Client: Which surface of the target does this binder cover? The target is a STAS domain-containing protein from Gammaproteobacteria, and the design is a 71-residue minibinder.

Target sequence: MTAAIERNGNTLSLSGPITGATVAALHAELLDVHGVSTISLQQVSEVDTVGVALISQLVARTTIADARPHVLGMPKGLSELCQAYRIAPDFSDFP

Starting binder sequence: SKKKIPKKIREDVKNKIIEAFPGKKEALEAEFAKVEEEYEFVDEDDEEIDEEGIKEALNAYWKIFDKFLNQ

Backbone model:
């Protein structure tokens, strides 16, 4: 399964495994995130701590003033990691 | 005094970031060492763990991740 990130309108959609093995190949830093209001994880198969770090970075990049993106989906690993890290799994409180 | 953070979080986060950037281990460890000066790392059952400190430490480690991701 291949990891990917795509933009459709105001939604960033991630898919596949988003982990330390896959994240660098996404080149997420090259993606234009202006105007994005939703980050969808609904097609993500799993995350590890690096996947959570990437999602956190995308939330930061898409937050303008106090307008935070909506994070959708609960891929395998997310709820356990967020619990361990004391953050909400919809990223409403972090970064 | 330094905020107390679970050792396991530190080790899990560091190991996964190192795995994400093959060949960058020494540079990453130098950056991690700067973060780790600010905290005391304890067993996860320690009653004095600072939960807001966990968020601060994660943010610091993940800024290092972001720096290496954007190179």
């Amino acid at each position: 399964m291949t990891a990917a990130i795509e933009r459709n309108g105001n939604t960033l959609s991630l898919s596949g495994p988003i982990t330390g093995a896959t994240v660098a190949a996404l080149h997420a830093e090259l993606l234009d995130v202006h105007g994005v209001s939703t980050i969808s994880l609904q097609q993500v198969s799993e995350v590890d701590t690096v996947g959570v770090a990437l999602i956190s970075q995308l939330v930061a990049r898409t937050t303008i003033a106090d307008a935070r993106p909506h994070v959708l989906g609960m891929p395998k690993g997310l709820s356990e990691l967020c619990q361990a890290y004391r953050i909400a799994p919809d990223f409403s409180d972090f970064p | 005094s330094k905020k107390k953070i679970p050792k396991k979080i530190r080790e899990d986060v560091k190991n996964k970031i190192i795995e994400a950037f093959p060949g960058k281990k020494e540079a990453l460890e130098a950056e991690f060492a700067k973060v780790e000066e600010e905290y005391e790392f304890v067993d996860e059952d320690d009653e004095e763990i600072d939960e807001e400190g966990i968020k601060e430490a994660l943010n610091a480690y993940w800024k290092i991740f972001d720096k290496f991701l954007n190179q």

Consultant: It covers a largely hydrophobic patch that includes the target's V23, T49, V50, V52, A53, Y85 and F94, along with the charged R86 and D93. The binder lays its first and third helices across this surface. All structures and outcomes here are computed, and none has been confirmed by measurement.

Client: Is the binder variant E19->K worth pursuing for binding?

Consultant: Not for binding, which is predicted to be about unchanged. E19, in the first helix, only grazes the target's G20, and lysine finds no lasting partner. The charge here seems to matter little, and the starting design stays.

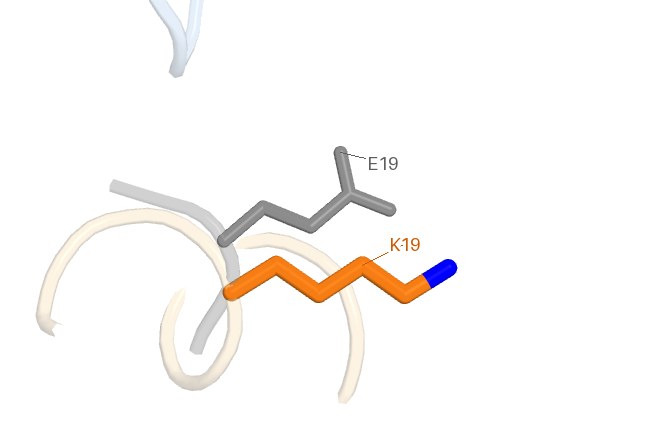
E19->K, with the old side chain gray and the new one orange; target residues, blue in close-ups, are too distant to be drawn here. Only one of the repeated predictions is pictured each time, with dashes for its possible hydrogen bonds; some don't hold up in repeat predictions, and the text doesn't count them.

Client: Is the F65->W variant predicted to bind the target more strongly?

Consultant: No, it is predicted to bind far more weakly. F65, in the third helix, rests against the target's V23, V50 and A53. The variant has no reliable bound arrangement, so I can only infer that tryptophan's double ring is too bulky for this spot.

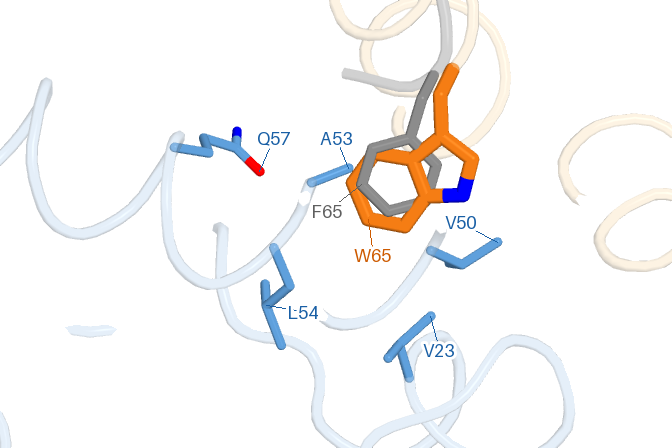
F65->W, with the target's V23, V50, A53, L54 and Q57.

Client: Is L69->H a neutral change as far as binding goes?

Consultant: No, it is predicted to be detrimental. L69, late in the third helix, brushes the target's V23, A24, E29, L54 and Q57. Histidine settles against A24 and hydrogen-bonds to its backbone, but the binder shifts, and its V13, K16 and A20 lose their contacts with the target's Y85, T49 and G20. The new bond and gains elsewhere apparently fail to compensate.

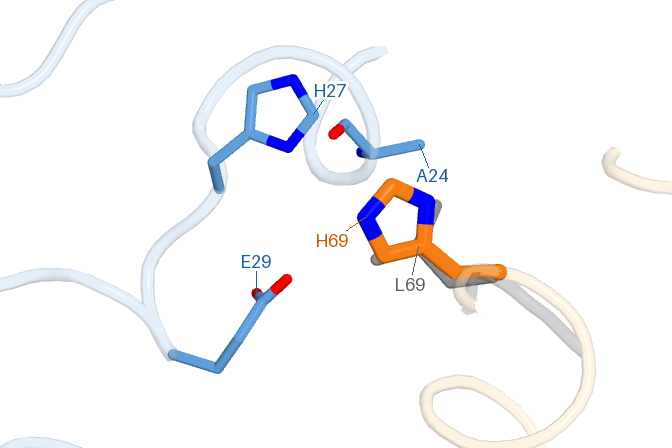
L69->H, with the old binder overlaid on the new pose beside the target's A24, H27 and E29.

Client: What would L69->A do to complex formation?

Consultant: It is predicted to leave it about unaffected. Alanine trades leucine's light touches for contact with the target's A24. The binder shifts again, losing contacts such as its salt bridge to the target's R86, while its K8 and D12 reach the target's A84 and T49. These may balance out, and L69 stays.

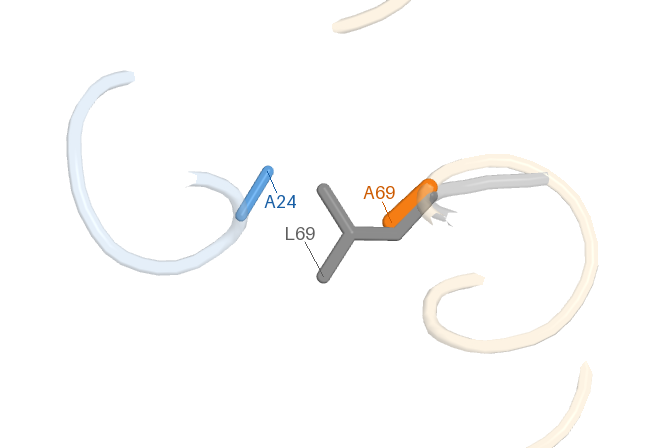
L69->A, with the old binder overlaid on the new pose beside the target's A24.

Client: With A20->K, is binding tightened or loosened?

Consultant: Loosened, going by the prediction. A20, in the first helix, fits against the target's G20 and V50, whereas lysine only skims the target's G20 and A21. The binder moves and gives up contacts with the target's Y85 and R86. A long, charged side chain probably cannot fit where a methyl group does.

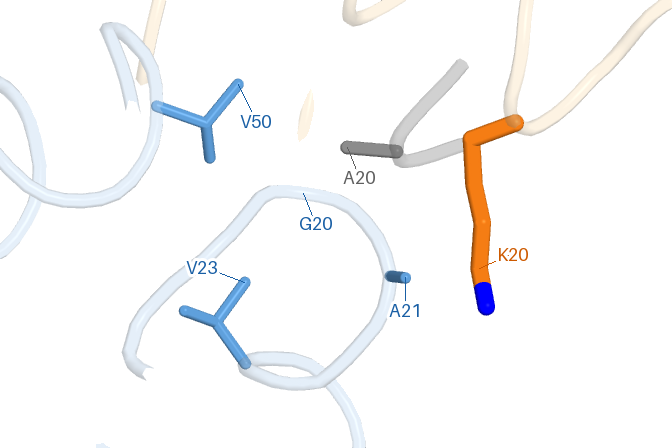
A20->K, with the target's G20, A21, V23 and V50.

Client: Is the F65->Y variant worth pursuing?

Consultant: No, it is expected to bind far worse. Tyrosine adds just a hydroxyl to the ring that meets the target's V23, V50 and A53, yet no dependable placement of the binder emerges. Those nonpolar side chains likely offer the hydroxyl neither room nor a hydrogen-bond partner.

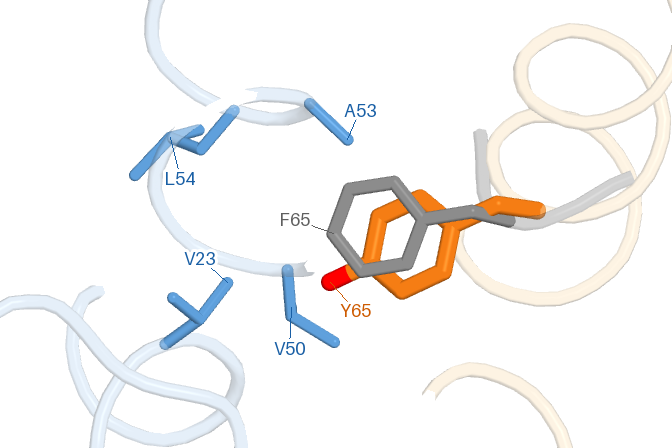
F65->Y, with the target's V23, V50, A53 and L54.

Client: Is the K16->F variant predicted to bind more strongly?

Consultant: No, its computed binding is far weaker. K16, in the first helix, lies against the target's T49. With phenylalanine the binder's position is too uncertain to read contacts from. Perhaps a rigid ring cannot follow this surface as a flexible lysine can.

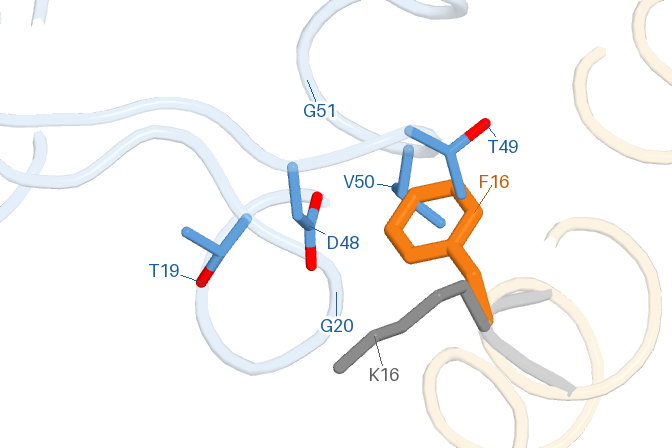
K16->F, with the variant overlaid on the earlier pose near the target's G20, D48, T49 and V50.

Client: Is F65->M neutral for binding?

Consultant: Yes, it is predicted to be about neutral. Methionine keeps contact with the target's V50 and A53 but lets go of V23, while the binder's L69 closes in on the target's V23 and A24. A pliable, nonpolar side chain seems acceptable where larger or more polar rings are not. With no clear gain, F65 stays.

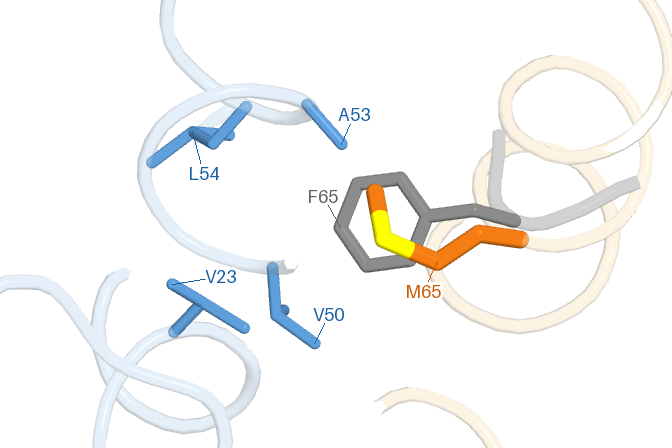
F65->M, with the target's V23, V50, A53 and L54.

Client: Predict the effect of L69->V on complex formation.

Consultant: It is predicted to be disfavoured. Valine meets the target's A24 in place of leucine's wider, lighter touches, and the binder's I54 loses the target's Y85. Alanine also meets A24 and is tolerated, so the contacts explain this poorly. Valine's lower preference for helices may contribute.

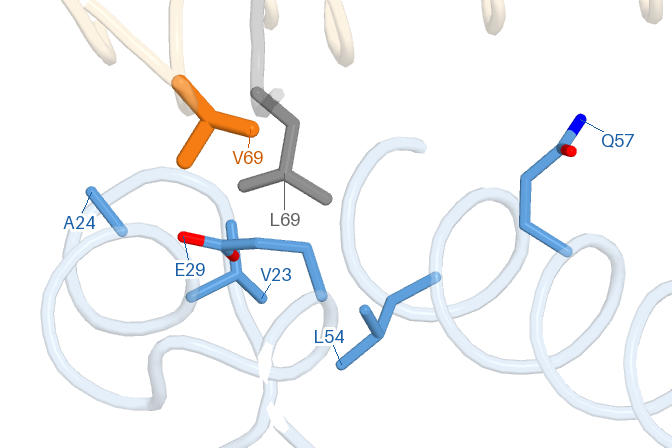
L69->V, with the target's V23, A24, E29, L54 and Q57.

Client: Does E51->D tighten or loosen binding?

Consultant: It tightens it, by the look of the prediction. At this third-helix position, both glutamate and aspartate lie against the target's R86 and form a salt bridge with it, so the contacts don't account for the gain. The shorter side chain may give up less freedom when it pairs. This variant becomes the best design so far, and D51 is carried forward.

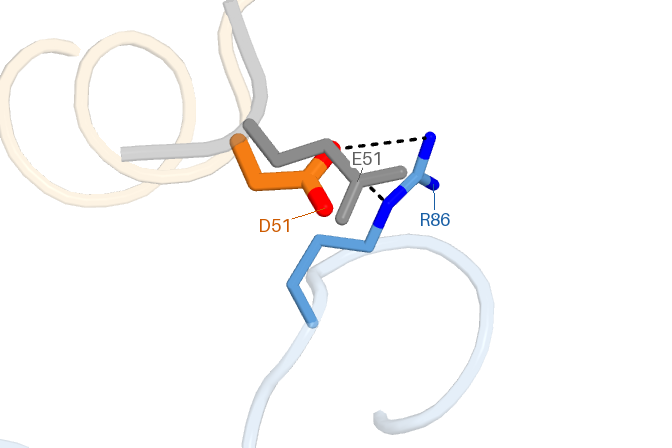
E51->D, with the target's R86.

Client: On that design, is W62->F worth pursuing?

Consultant: Yes, it is predicted to bind far better. W62, in the third helix, touches the target's V52, A53, S56, Y85 and F94. Phenylalanine keeps V52, A53 and F94. Although it reaches less of the target, the smaller ring may let the surrounding helix sit more comfortably. F62 joins D51 in the best design so far.

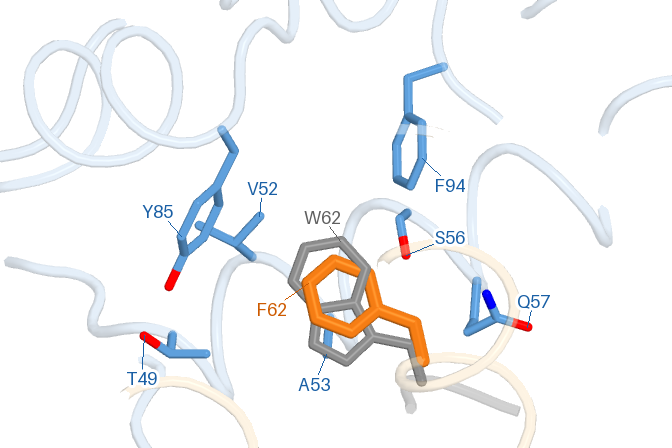
W62->F, with target residues including V52, A53, S56, Y85 and F94.

Client: Is the I54->V variant expected to bind more strongly than that?

Consultant: No, its predicted binding is comparable. I54, in the third helix, contacts the target's Y85 and R86. The shorter valine keeps only R86, but the binder's E44 gains a salt bridge to that arginine and its I49 also leans on it, possibly offsetting the loss. I54 stays.

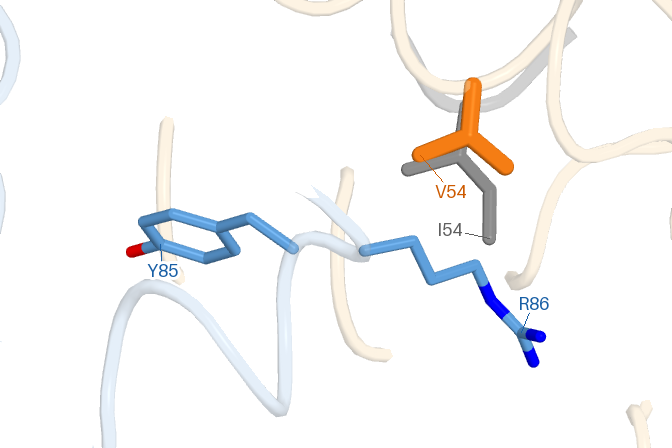
I54->V, with the target's Y85 and R86.

Client: Is E48->G a neutral change for binding?

Consultant: Yes, essentially neutral as modelled. This binder position is in a loop, and neither glutamate nor glycine has a persistent contact with the target, which likely explains the indifference. The change is not kept.

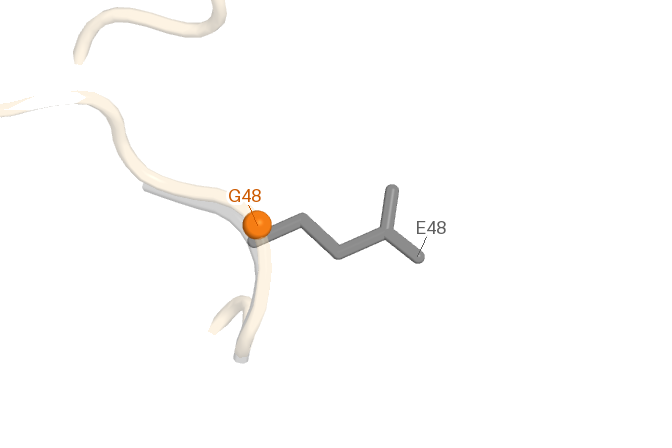
E48->G, with no target residue near enough to be drawn.

Client: How should N59->F affect complex formation?

Consultant: Complex formation is predicted to be disfavoured. N59, in the third helix, touches the target's F94, and phenylalanine reaches both F94 and P95. The added contact doesn't explain the decline, though a large ring might sit awkwardly against this target loop.

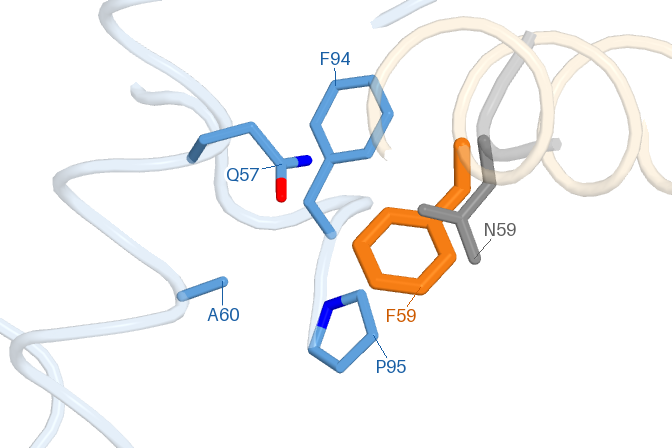
N59->F, with the target's Q57, A60, F94 and P95.

Client: With L58->F, is binding tightened or loosened?

Consultant: Greatly loosened, according to the prediction. L58, in the third helix, spans the target's Y85 and F94, while phenylalanine holds only Y85. The binder's F62 gains that tyrosine, but its F65 and L69 both come away from the target's V23. The extra bulk may be propping up the end of the helix.

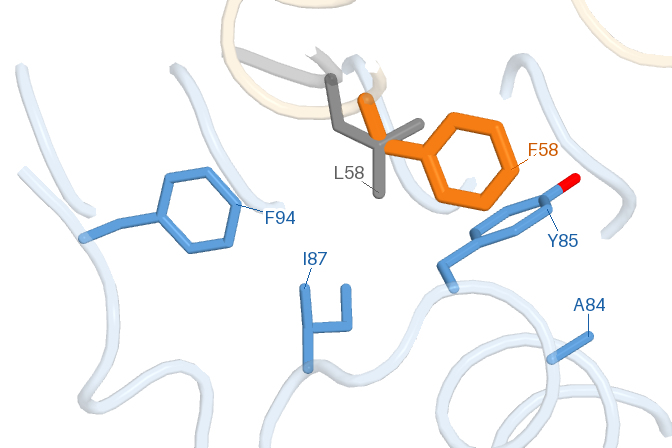
L58->F, with the target's A84, Y85, I87 and F94.

Client: Is K16->I worth pursuing for binding?

Consultant: No, it is predicted to bind worse. Isoleucine still meets the target's T49, as lysine does, but the binder's A20 loses the target's V50. Together with the phenylalanine result, this suggests that a slender, flexible or charged side chain suits the position better than a stiff hydrophobic one.

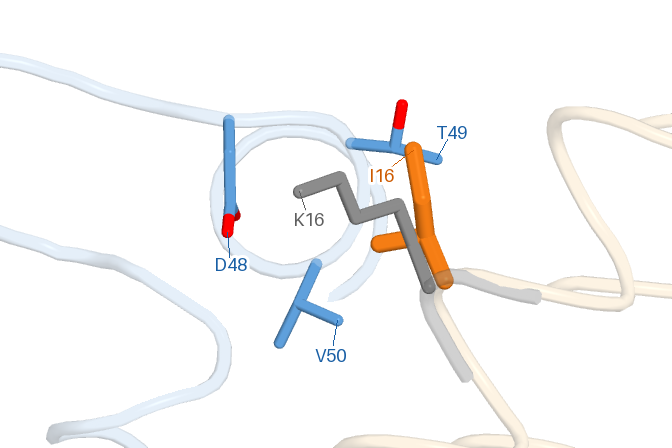
K16->I, with the target's D48, T49 and V50.

Client: Is the I54->L variant predicted to bind more strongly?

Consultant: No, it looks comparable in the prediction. Leucine preserves isoleucine's contacts with the target's Y85 and R86. Additions elsewhere, including a hydrogen bond from the binder's N59 to the target's Q57, bring no clear benefit. The position seems to accept several aliphatic shapes, and I54 is retained.

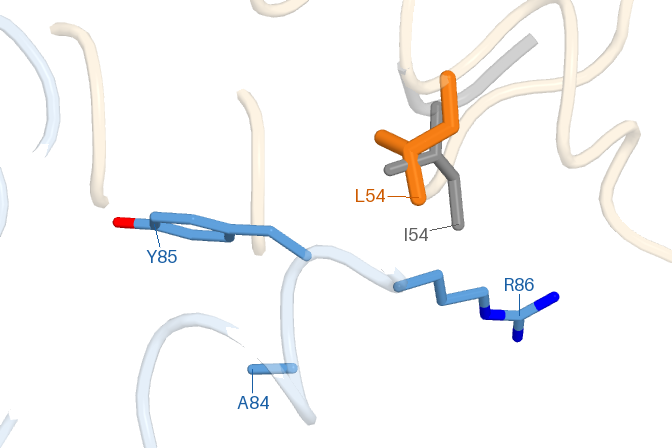
I54->L, with the target's A84, Y85 and R86.

Client: Is F62->L neutral as far as binding goes?

Consultant: No, it is predicted to be highly detrimental. Leucine keeps the target's A53 and F94 but no longer reaches V52. The binder's F65 and L69 also lose the target's L54 and V23, respectively, although its D66 gains a hydrogen bond to the target's Q57. Leucine probably underfills a site that tryptophan crowds.

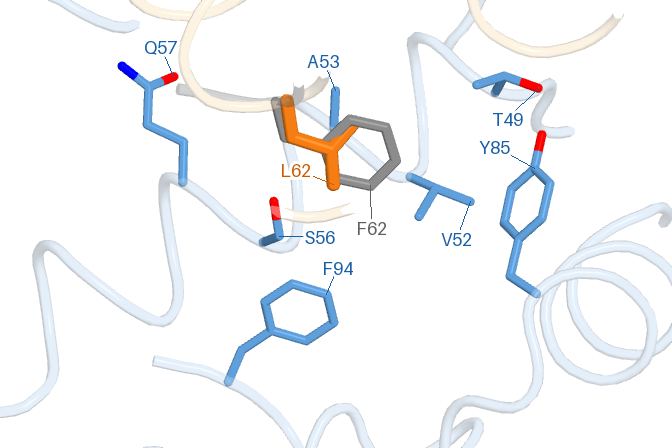
F62->L, with target residues including V52, A53, Q57 and F94.

Client: Which design is best overall?

Consultant: The one carrying E51->D and W62->F. It is predicted to bind far better than the starting design, and its interface is modelled with confidence.

Final binder sequence: SKKKIPKKIREDVKNKIIEAFPGKKEALEAEFAKVEEEYEFVDEDDEEIDDEGIKEALNAYFKIFDKFLNQ

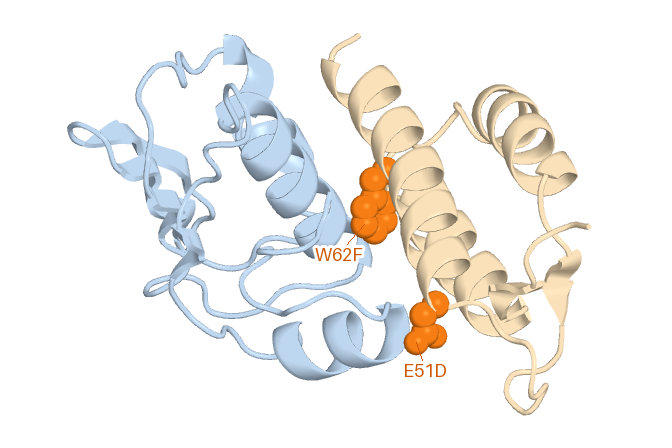
The whole final complex, with the target pale blue, the binder pale orange and the changed side chains, D51 and F62, as orange spheres.

Client: What does this target want from a binder?

Consultant: The predictions favor closely sized hydrophobic side chains along the third helix. Binder position 58 does best with leucine against the target's Y85 and F94. Position 62 prefers phenylalanine against the target's V52, A53 and F94, and position 65 takes phenylalanine or methionine over the target's V50 and A53.

Around that core, they favor aspartate at binder position 51 to pair with the target's R86, with isoleucine, leucine or valine nearby at 54. In the first helix, they favor lysine at 16 and a small alanine at 20. The binder's I9 and V13 also meet the target's Y85, and its K55 forms a salt bridge with the target's D93, but no variant tests those positions.

In the binder, the predictions argue against phenylalanine at 58 or 59, tryptophan or leucine at 62, and tryptophan or tyrosine at 65. They also discourage stiff hydrophobic residues at 16, lysine at 20, and histidine or valine at 69. On this surface, a side chain's fit appears to matter more than how much of the target it touches.